# Designing a minibinder for a Staphylococcus eL8/eL30/eS12/Gadd45 domain protein

This site asks a binder to cover nonpolar side chains that lie among charged ones. Phenylalanine, leucine and alanine share the surface with arginine, lysine and aspartate, and burying the first group can strip water from the second. The target is a ribosomal protein eL8/eL30/eS12/Gadd45 domain-containing protein from Staphylococcus, and the sequence used may be one domain of it.

Target sequence: MNQQQILNFLGLAMRAGKVKTGESVILAELKKHRLKLVLIASDASDNTKNNLINKCHSYQTPYRIISHRDDLGDALGKSARVNIGITDQGFAKKLMSMIDE

Starting minibinder, 91 residues: MSEEELLKKMEEEVEKAKEIAKKHGKELESVVINPEDGLLVLGTGEGTEVIADKNLVYIMPNYKDMKEYEASSVEEALKLAEKLFDEALSQ

Predicted starting complex, target first:
Amino acid sequence: MNQQQILNFLGLAMRAGKVKTGESVILAELKKHRLKLVLIASDASDNTKNNLINKCHSYQTPYRIISHRDDLGDALGKSARVNIGITDQGFAKKLMSMIDE
Amino acid sequence: MSEEELLKKMEEEVEKAKEIAKKHGKELESVVINPEDGLLVLGTGEGTEVIADKNLVYIMPNYKDMKEYEASSVEEALKLAEKLFDEALSQ
């Protein structure tokens, strides 16, 4: 699956109310086990990526490194985003399948 | 179809989905109605979810692989979503 198809499906997830963004929101949702997938921008700093990865591991939540912050933001109709949380298992599974192909 | 007509149709489909869920011993727990975007989302708490996005329909039976369908119109997409939801819950 190409990057644009993945980003288009992410946009559907946003419109379906299945997306959270913002570092503090993501951390709170991780602690509550409400995130089923975390997307991390490939152009996030190493510190940002490592911190998010460590948190995802601590809360047993899958993550994927994908795209760039501007593309992720555009997919959501938002400004640049370095972290995106998916709250729905079905959307998370589909996104991981698309990314891993 | 006007936005008002689409909203009424979506509300009717939500009521049908509630009855379908009860028929299968489930409860409709996730509902998004957005006629401006042509979007209807219907889901149970167990991971069966159907999404009508304009004329496209996505079905995720019990968190299994999502399948995508294309209908001839928004109204036909809503009818297809109802059918697929019922079928997914019967499995």
């Amino acid at each position: 699956m190409n990057q644009q198809q993945i980003l288009n499906f992410l946009g559907l997830a946003m419109r379906a109310g299945k997306v959270k963004t913002g570092e503090s929101v993501i951390l709170a949702e991780l602690k509550k086990h409400r995130l089923k997938l975390v997307l991390i921008a490939s152009d996030a700093s190493d510190n940002t990526k490592n911190n998010l990865i460590n948190k995802c591991h601590s809360y047993q939540t899958p993550y994927r490194i994908i795209s760039h912050r501007d593309d992720l933001g555009d997919a959501l109709g938002k400004s640049a985003r370095v972290n995106i949380g998916i709250t729905d298992q079905g959307f998370a599974k589909k996104l991981m399948s698309m990314i891993d192909e | 179809m006007s936005e008002e007509e689409l909203l009424k149709k979506m509300e009717e489909e939500v009521e049908k989905a509630k009855e379908i869920a009860k028929k299968h011993g489930k409860e409709l727990e996730s509902v998004v109605i957005n006629p401006e975007d042509g979007l209807l989302v219907l889901g149970t708490g167990e991971g069966t979810e159907v999404i009508a996005d304009k004329n496209l329909v996505y079905i995720m039976p019990n968190y299994k692989d999502m399948k995508e369908y294309e209908a001839s119109s928004v109204e036909e997409a809503l009818k297809l979503a109802e059918k697929l939801f019922d079928e997914a819950l019967s499995q």

Every structure and outcome here comes from calculation, and none has been measured.

The starting binder faces the target with four strands and a loop. Its Val32 and Val41 rest against target Ala16, its Ile51 and Tyr58 against target Leu12, and its Glu49, Ile51 and Met60 against target Phe91. Binder Asp53 forms a salt bridge with target Arg15. From the loop, binder Tyr63 meets target Gln89, Gly90 and Lys93, while binder Met66 meets target Phe9 and Lys94.

Each step edits the working design, meaning the best binder so far, and is judged against it.

## The strands facing target Arg15 and Ala16

Step 1, V32S in the first strand, is predicted to be helpful. Serine keeps the valine's contact with target Ala16 and adds a hydrogen bond to that residue's backbone, which plausibly explains the gain. Nearby, binder Ser30 switches its hydrogen bond from target Lys18 to Asp88, binder Leu39 reaches target Ala16, and binder Val41 reaches target Phe91. V32S joins the working design.

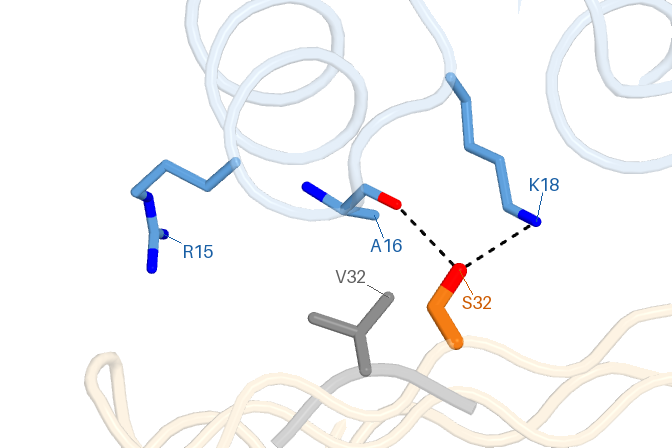
V32S with target Arg15, Ala16 and Lys18, showing the old side chain in gray, the new one in orange and target residues in blue. The close-ups each come from a single predicted structure, whose polar contacts are dashed; the discussion ignores those that don't recur across predictions.

Step 2 makes D53I in the third strand, and predicted affinity decreases. The aspartate lies against target Leu12 and pairs with target Arg15. Isoleucine could suit the leucine but cannot balance the arginine's charge. The variant cannot be placed reliably on the target, so blaming the salt bridge is an inference. The binder keeps Asp53.

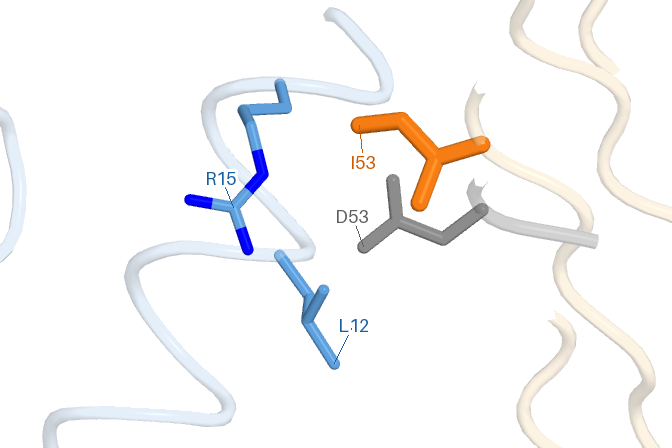
D53I beside target Leu12 and Arg15.

## The sheet across target Phe9, Leu12 and Phe91

Step 3 combines N34E, E49L and M60Y, and is strongly disfavored by the calculation. In the working design, Asn34 grazes target Arg15, Glu49 touches target Phe91 near the similarly charged Asp88, and Met60 now lies against target Phe9 and Lys94. With three strands altered and no trustworthy model of the new complex, no single edit can be blamed. None is kept.

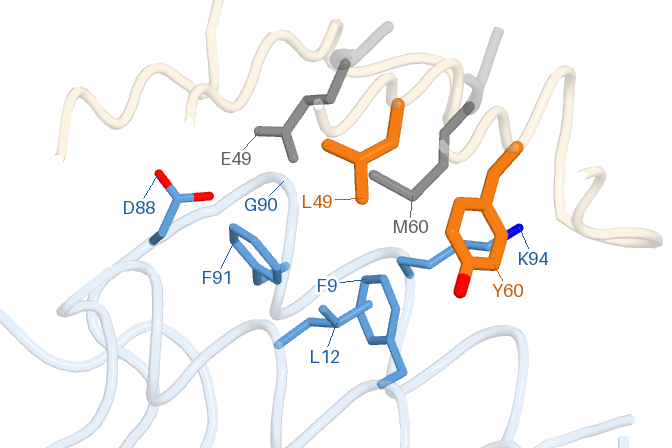
M60Y and E49L with target Phe9, Leu12, Asp88, Gly90, Phe91 and Lys94.

In step 4, M60I alone is predicted to bind worse. This fourth-strand position leaves target Phe9 and Lys94 for Gly90 and Phe91, and the binder shifts. Its Tyr63 gains contact with target Gln89, but its Val41 and Glu49 lose target Phe91, and its Ser30 loses the bond to target Asp88. The shorter, branched isoleucine may fit poorly among these particular neighbors. Methionine stays.

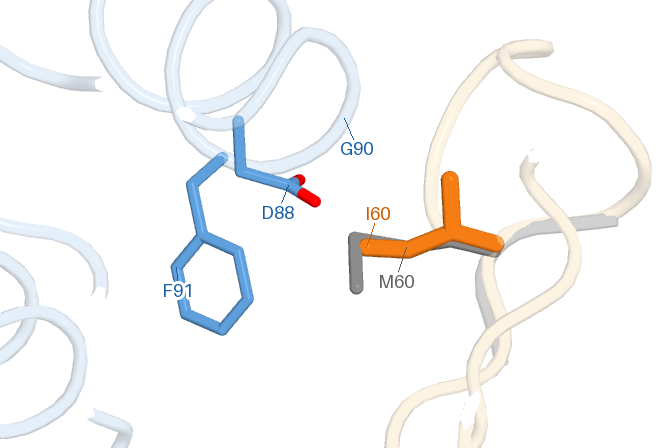
M60I with target Asp88, Gly90 and Phe91, the old binder superimposed on the new pose.

Step 5 introduces S32D, L39D and V41L, which together are predicted to be very harmful. The original serine and leucine both touch target Ala16, the leucine also lies along target Arg15, and the valine meets target Phe91. The variant has no dependable binding mode. One possible cost is removing water from new carboxylates beside an alanine, even with an arginine close by. The edits are dropped.

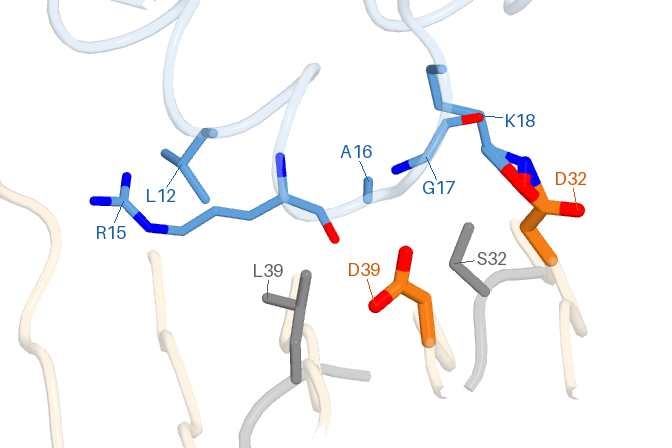
S32D and L39D with target Leu12, Arg15, Ala16, Gly17 and Lys18.

With E49D and M60Q in step 6, predicted affinity decreases sharply. Aspartate keeps the negative charge that sat near target Asp88 while shortening the chain that touched target Phe91. Glutamine puts a polar amide where methionine met target Phe9 and Lys94. Either could weaken nonpolar contact, though the new arrangement is too uncertain to tell. Neither is retained.

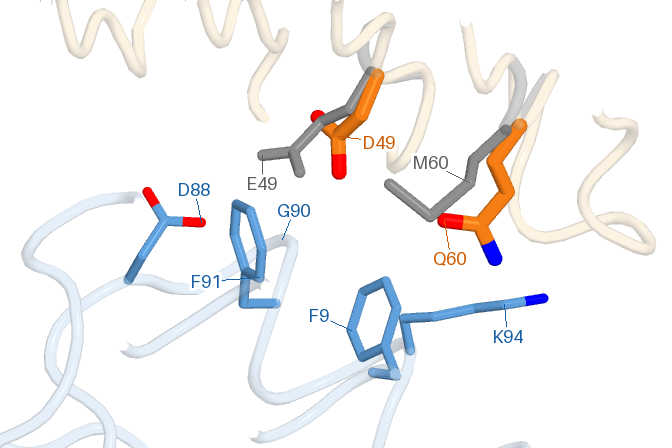
E49D and M60Q with target Phe9, Asp88, Gly90, Phe91 and Lys94, the variant overlaid on the earlier design's pose.

Step 7, carrying D53F, Y58M and M60F, is predicted to bind far worse. It removes the charge paired with target Arg15, replaces the ring against target Leu12, and puts a rigid ring where methionine met target Phe9 and Lys94. No credible complex emerges to separate these effects, but added hydrophobicity alone appears insufficient. The working design is unchanged.

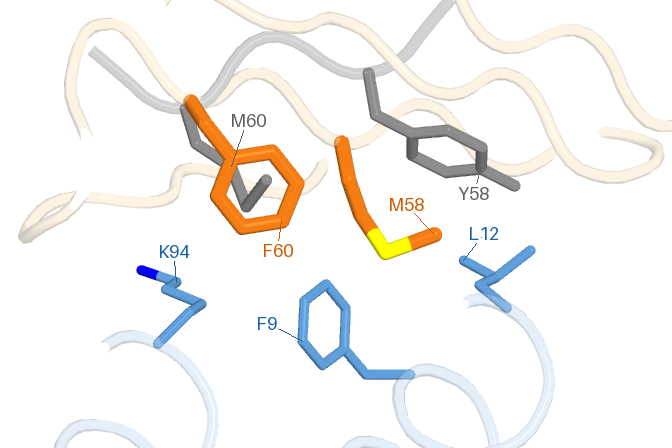
M60F and Y58M with target Phe9, Leu12 and Lys94.

Step 8 is I51L, which the calculation disfavors. The third-strand isoleucine spans target Leu12 and Phe91, whereas the leucine variant cannot be positioned with confidence. The two side chains have the same size and similar hydrophobicity, so branching probably matters, either for fit or because β-branched residues suit strands. Isoleucine remains.

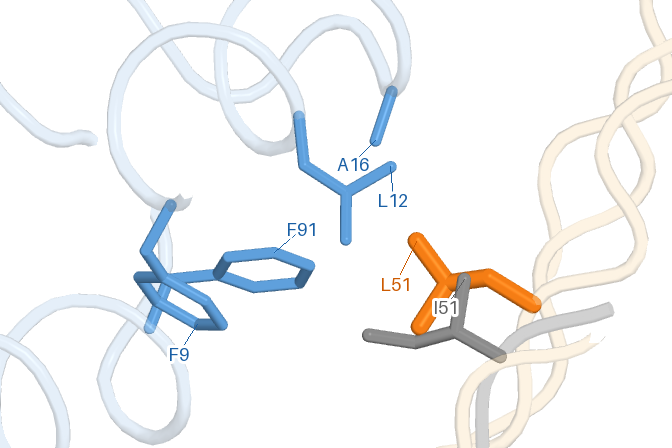
I51L among target Phe9, Leu12, Ala16 and Phe91.

## Around target Asp88, Gly90 and Phe91

Step 9 pairs E36K with E49M, and predicted affinity increases greatly. Binder position 36 is in a loop and has no stable target contact before or after. At binder position 49, methionine removes the negative charge beside target Asp88, keeps contact with target Phe91 and extends to Gly90. Binder Ile51 also gains target Phe9, and binder Val31 gains a backbone hydrogen bond to target Lys18, while binder Lys64 loses one to target Lys94.

Exchanging repulsion for nonpolar contact is an attractive explanation, but the edits are not tested separately, and both make the binder less negative. Both are carried forward.

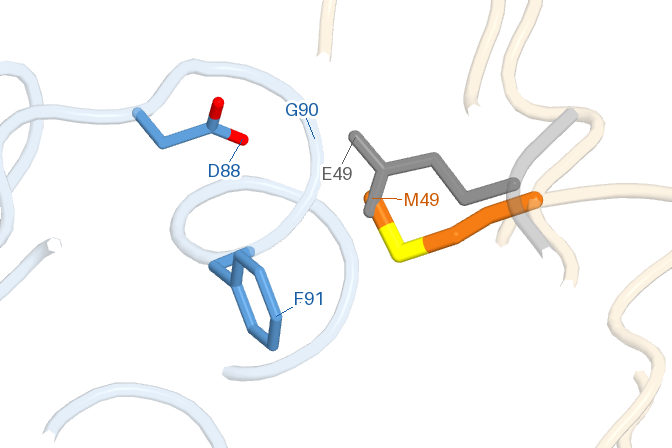
E49M with target Asp88, Gly90 and Phe91.

Step 10, V41M in the second strand, is predicted to be harmless, with no clear benefit. Methionine touches target Phe91 as valine does, so its extra length finds no new partner. Binder Lys54 is no longer close to the positive charge of target Arg15, without evident gain. The working design keeps valine.

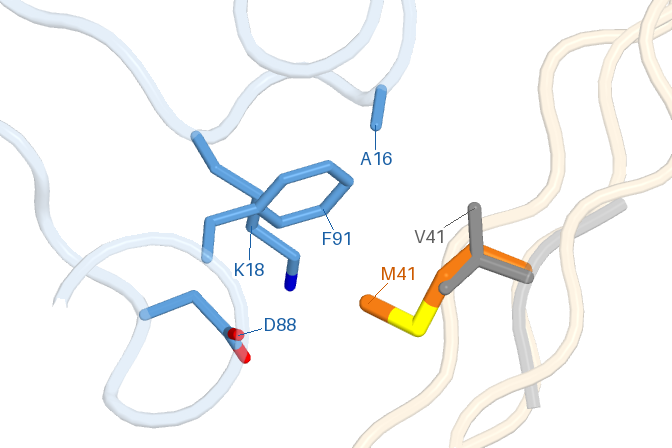
V41M with target Ala16, Lys18, Asp88 and Phe91.

Step 11 brings G43Q, M60I and D65E, a set favored by the calculation. In the second strand, glutamine forms a hydrogen bond to target Asp88 where glycine had no lasting contact. Binder Ile60 holds the methionine's contacts with target Phe9 and Lys94, and binder Glu65 preserves a backbone hydrogen bond to that lysine. Binder Ile51 gains contact with target Leu12, and binder Tyr63 with target Lys94, although binder Val31 and Ser32 lose their hydrogen bonds.

All three edits enter the working design. The new bond may contribute, but no edit is isolated. M60I was disfavored alone in step 4, so either its effect depends on its surroundings or the other edits outweigh it.

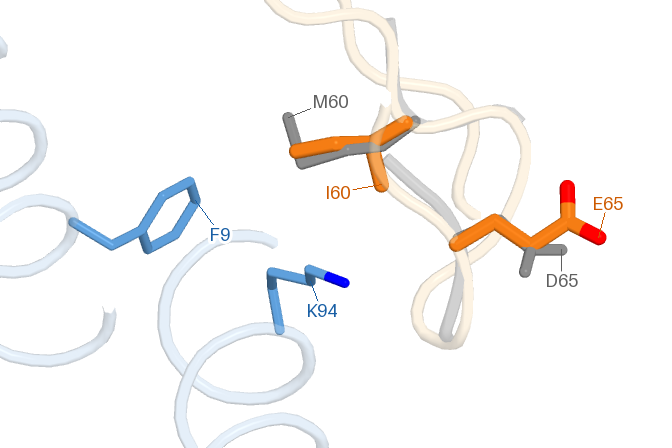
M60I and D65E with target Phe9 and Lys94.

In step 12, N34D, D37W and M49Y are predicted to be highly harmful. Beforehand, binder Asn34 bonds to the backbone of target Arg15, binder Asp37 rests against that arginine, and binder Met49 covers target Gly90 and Phe91. Aspartate lacks asparagine's side-chain hydrogen-bond donor, and the large rings may crowd the interface. These remain guesses without a reliable model of the complex, and the set is discarded.

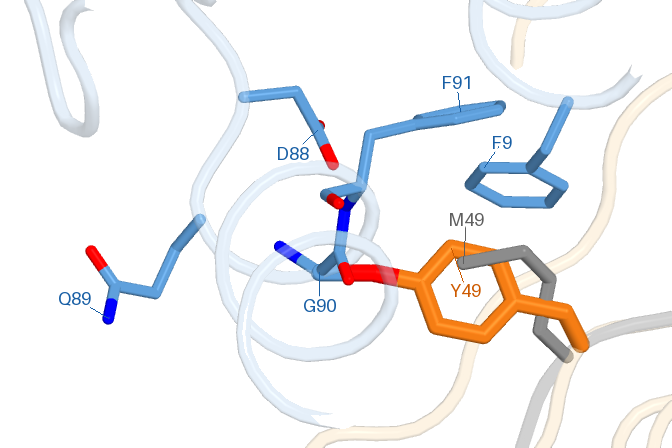
M49Y with target Phe9, Asp88, Gln89, Gly90 and Phe91.

## The loop along target Lys94

Step 13 applies K54Y, I60G and M66S, and predicted affinity decreases steeply. Tyrosine removes a positive charge near target Arg15 but hardly reaches that residue. Glycine and serine give up the packing of binder Ile60 and Met66 against target Phe9 and Lys94, though the serine hydrogen-bonds to the lysine. Binder Tyr63 and Glu65 lose their backbone bonds to target Lys94, and binder Ile51 loses target Leu12. The lost contacts seem to outweigh any relief from repulsion. The edits are not kept.

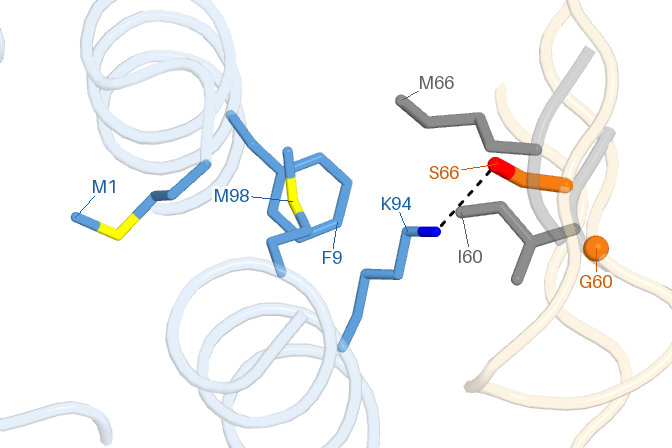
M66S and I60G with target Met1, Phe9, Lys94 and Met98.

The single edit of step 14, K64Q, is strongly disfavored by the calculation. The binder's lysine only brushes target Lys94, Ser97 and Glu101, and glutamine brushes just the first. The larger change is next door, where binder Tyr63 loses its packing against target Lys94 and its backbone bonds to target Lys94 and Ser97. Binder Ser32 regains its bond to target Ala16, evidently without compensating. The lysine, which stays, may help position the loop despite making little direct contact.

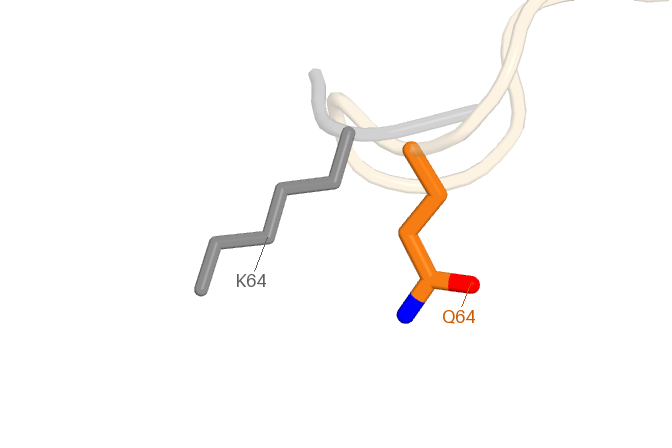
K64Q with the old binder superimposed on the new pose and no target residue near enough to draw.

Step 15 combines D37N, Q43G and Y63F, and the variant is predicted to bind much worse. Binder position 37 loosens its contact with target Arg15, and glycine forfeits the bond to target Asp88. Phenylalanine retains the tyrosine's backbone bonds and its contact with target Lys93, but no longer nestles against target Gly90 or Lys94. Binder Glu65 loses its bond to target Lys94, while binder Ser32 recovers its bond to target Ala16. Any of the losses could matter, and the set is rejected.

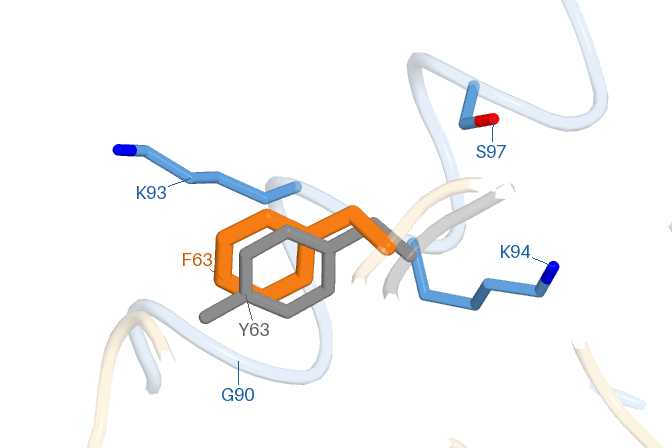
Y63F with target Gly90, Lys93, Lys94 and Ser97.

## The binder's sheet, first helix and flanking loops

L39Q and M49L, in step 16, are predicted to be very harmful. Glutamine makes the position facing target Arg15 and Ala16 polar, and leucine substitutes a shorter, branched chain for the methionine on target Gly90 and Phe91. Either could disturb packing, but the calculation finds no convincing placement for this binder. Neither edit is adopted.

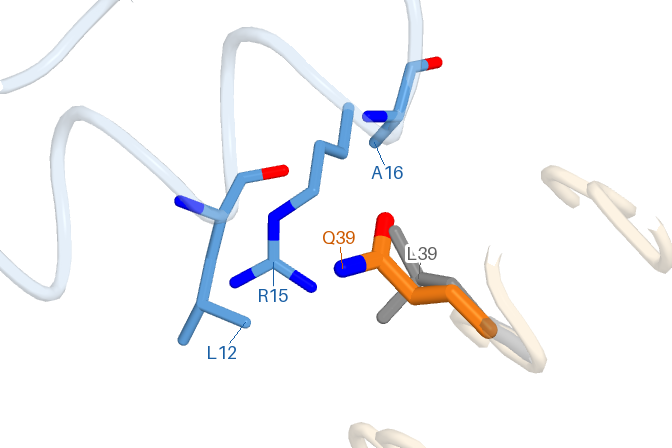
L39Q with target Leu12, Arg15 and Ala16, the variant overlaid on the earlier design's pose.

Step 17 makes L7K in the binder's first helix, and predicted affinity is essentially unchanged. Neither side chain has a persistent contact with the target, which fits the neutral outcome. Leucine is retained.

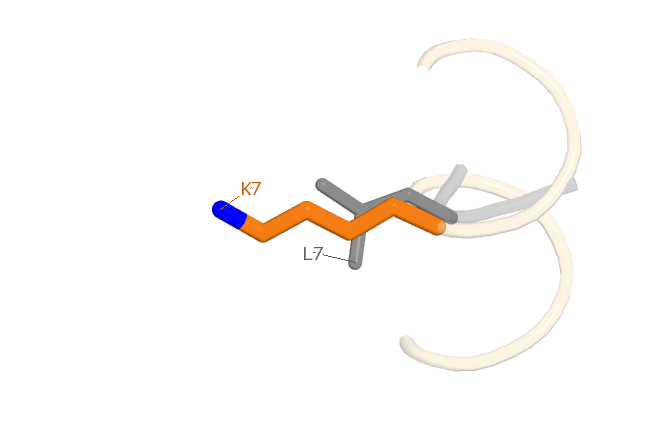
L7K, with no target residue close enough to be shown.

Step 18 joins D37N and K64Q, and is predicted to bind far worse. Asparagine bonds to the backbone of target Arg15, where aspartate simply rested against the residue. Binder position 64 goes from glancing contacts to a backbone bond with target Lys94, and binder Ser32 bonds to target Lys18. Yet binder Tyr63 loses the same contacts with target Lys94 and Ser97 as in step 14, suggesting that this loop arrangement is worth more than the new bonds. Both edits are dropped.

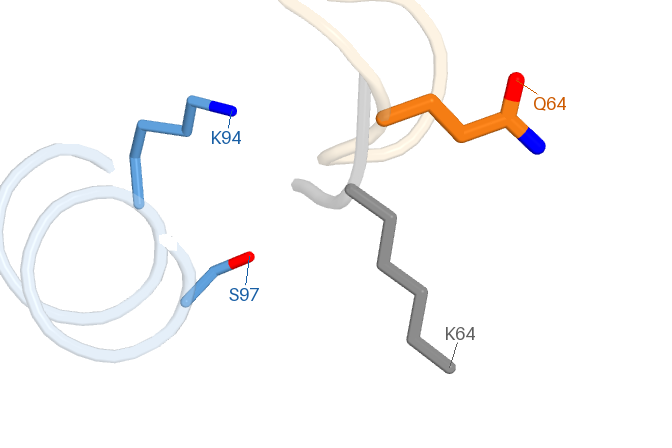
K64Q with target Lys94 and Ser97.

## The whole interface

The best design is the working design from step 11, carrying V32S, E36K, G43Q, E49M, M60I and D65E. It is predicted to bind far better than the starting binder, and its interface is modelled with confidence.

Final sequence: MSEEELLKKMEEEVEKAKEIAKKHGKELESVSINPKDGLLVLQTGEGTMVIADKNLVYIIPNYKEMKEYEASSVEEALKLAEKLFDEALSQ

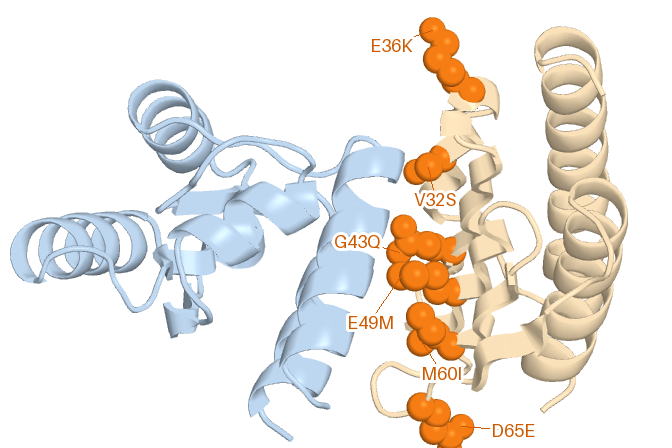
The final complex, with the target in pale blue, the binder in pale orange and side chains that differ from the start as orange spheres.

The predictions favor a closely fitted nonpolar center. Binder Val41 and Met49 cover target Phe91, binder Ile51 and Tyr58 cover target Leu12, and binder Ile60 and Met66 meet target Phe9 and Lys94. Shape matters unevenly across the binder: position 41 accepts valine or methionine, position 51 prefers isoleucine to leucine, and isoleucine at position 60 is favored only alongside other edits.

Around that center, the favored binder has a small serine at 32 and a leucine at 39 beside target Ala16, an aspartate at 53 for target Arg15, and neutral hydrogen-bond donors at 30 and 43 for target Asp88. Its loop keeps Tyr63 and Lys64, with backbone bonds to target Lys94 and Ser97.

The clearest things to avoid, according to the predictions, are removing the charge paired with target Arg15 and disturbing that loop. Combined edits argue more tentatively against acids at binder positions 32, 39 and 49, aromatic rings at 49 and 60, and tiny or polar residues at 60 and 66.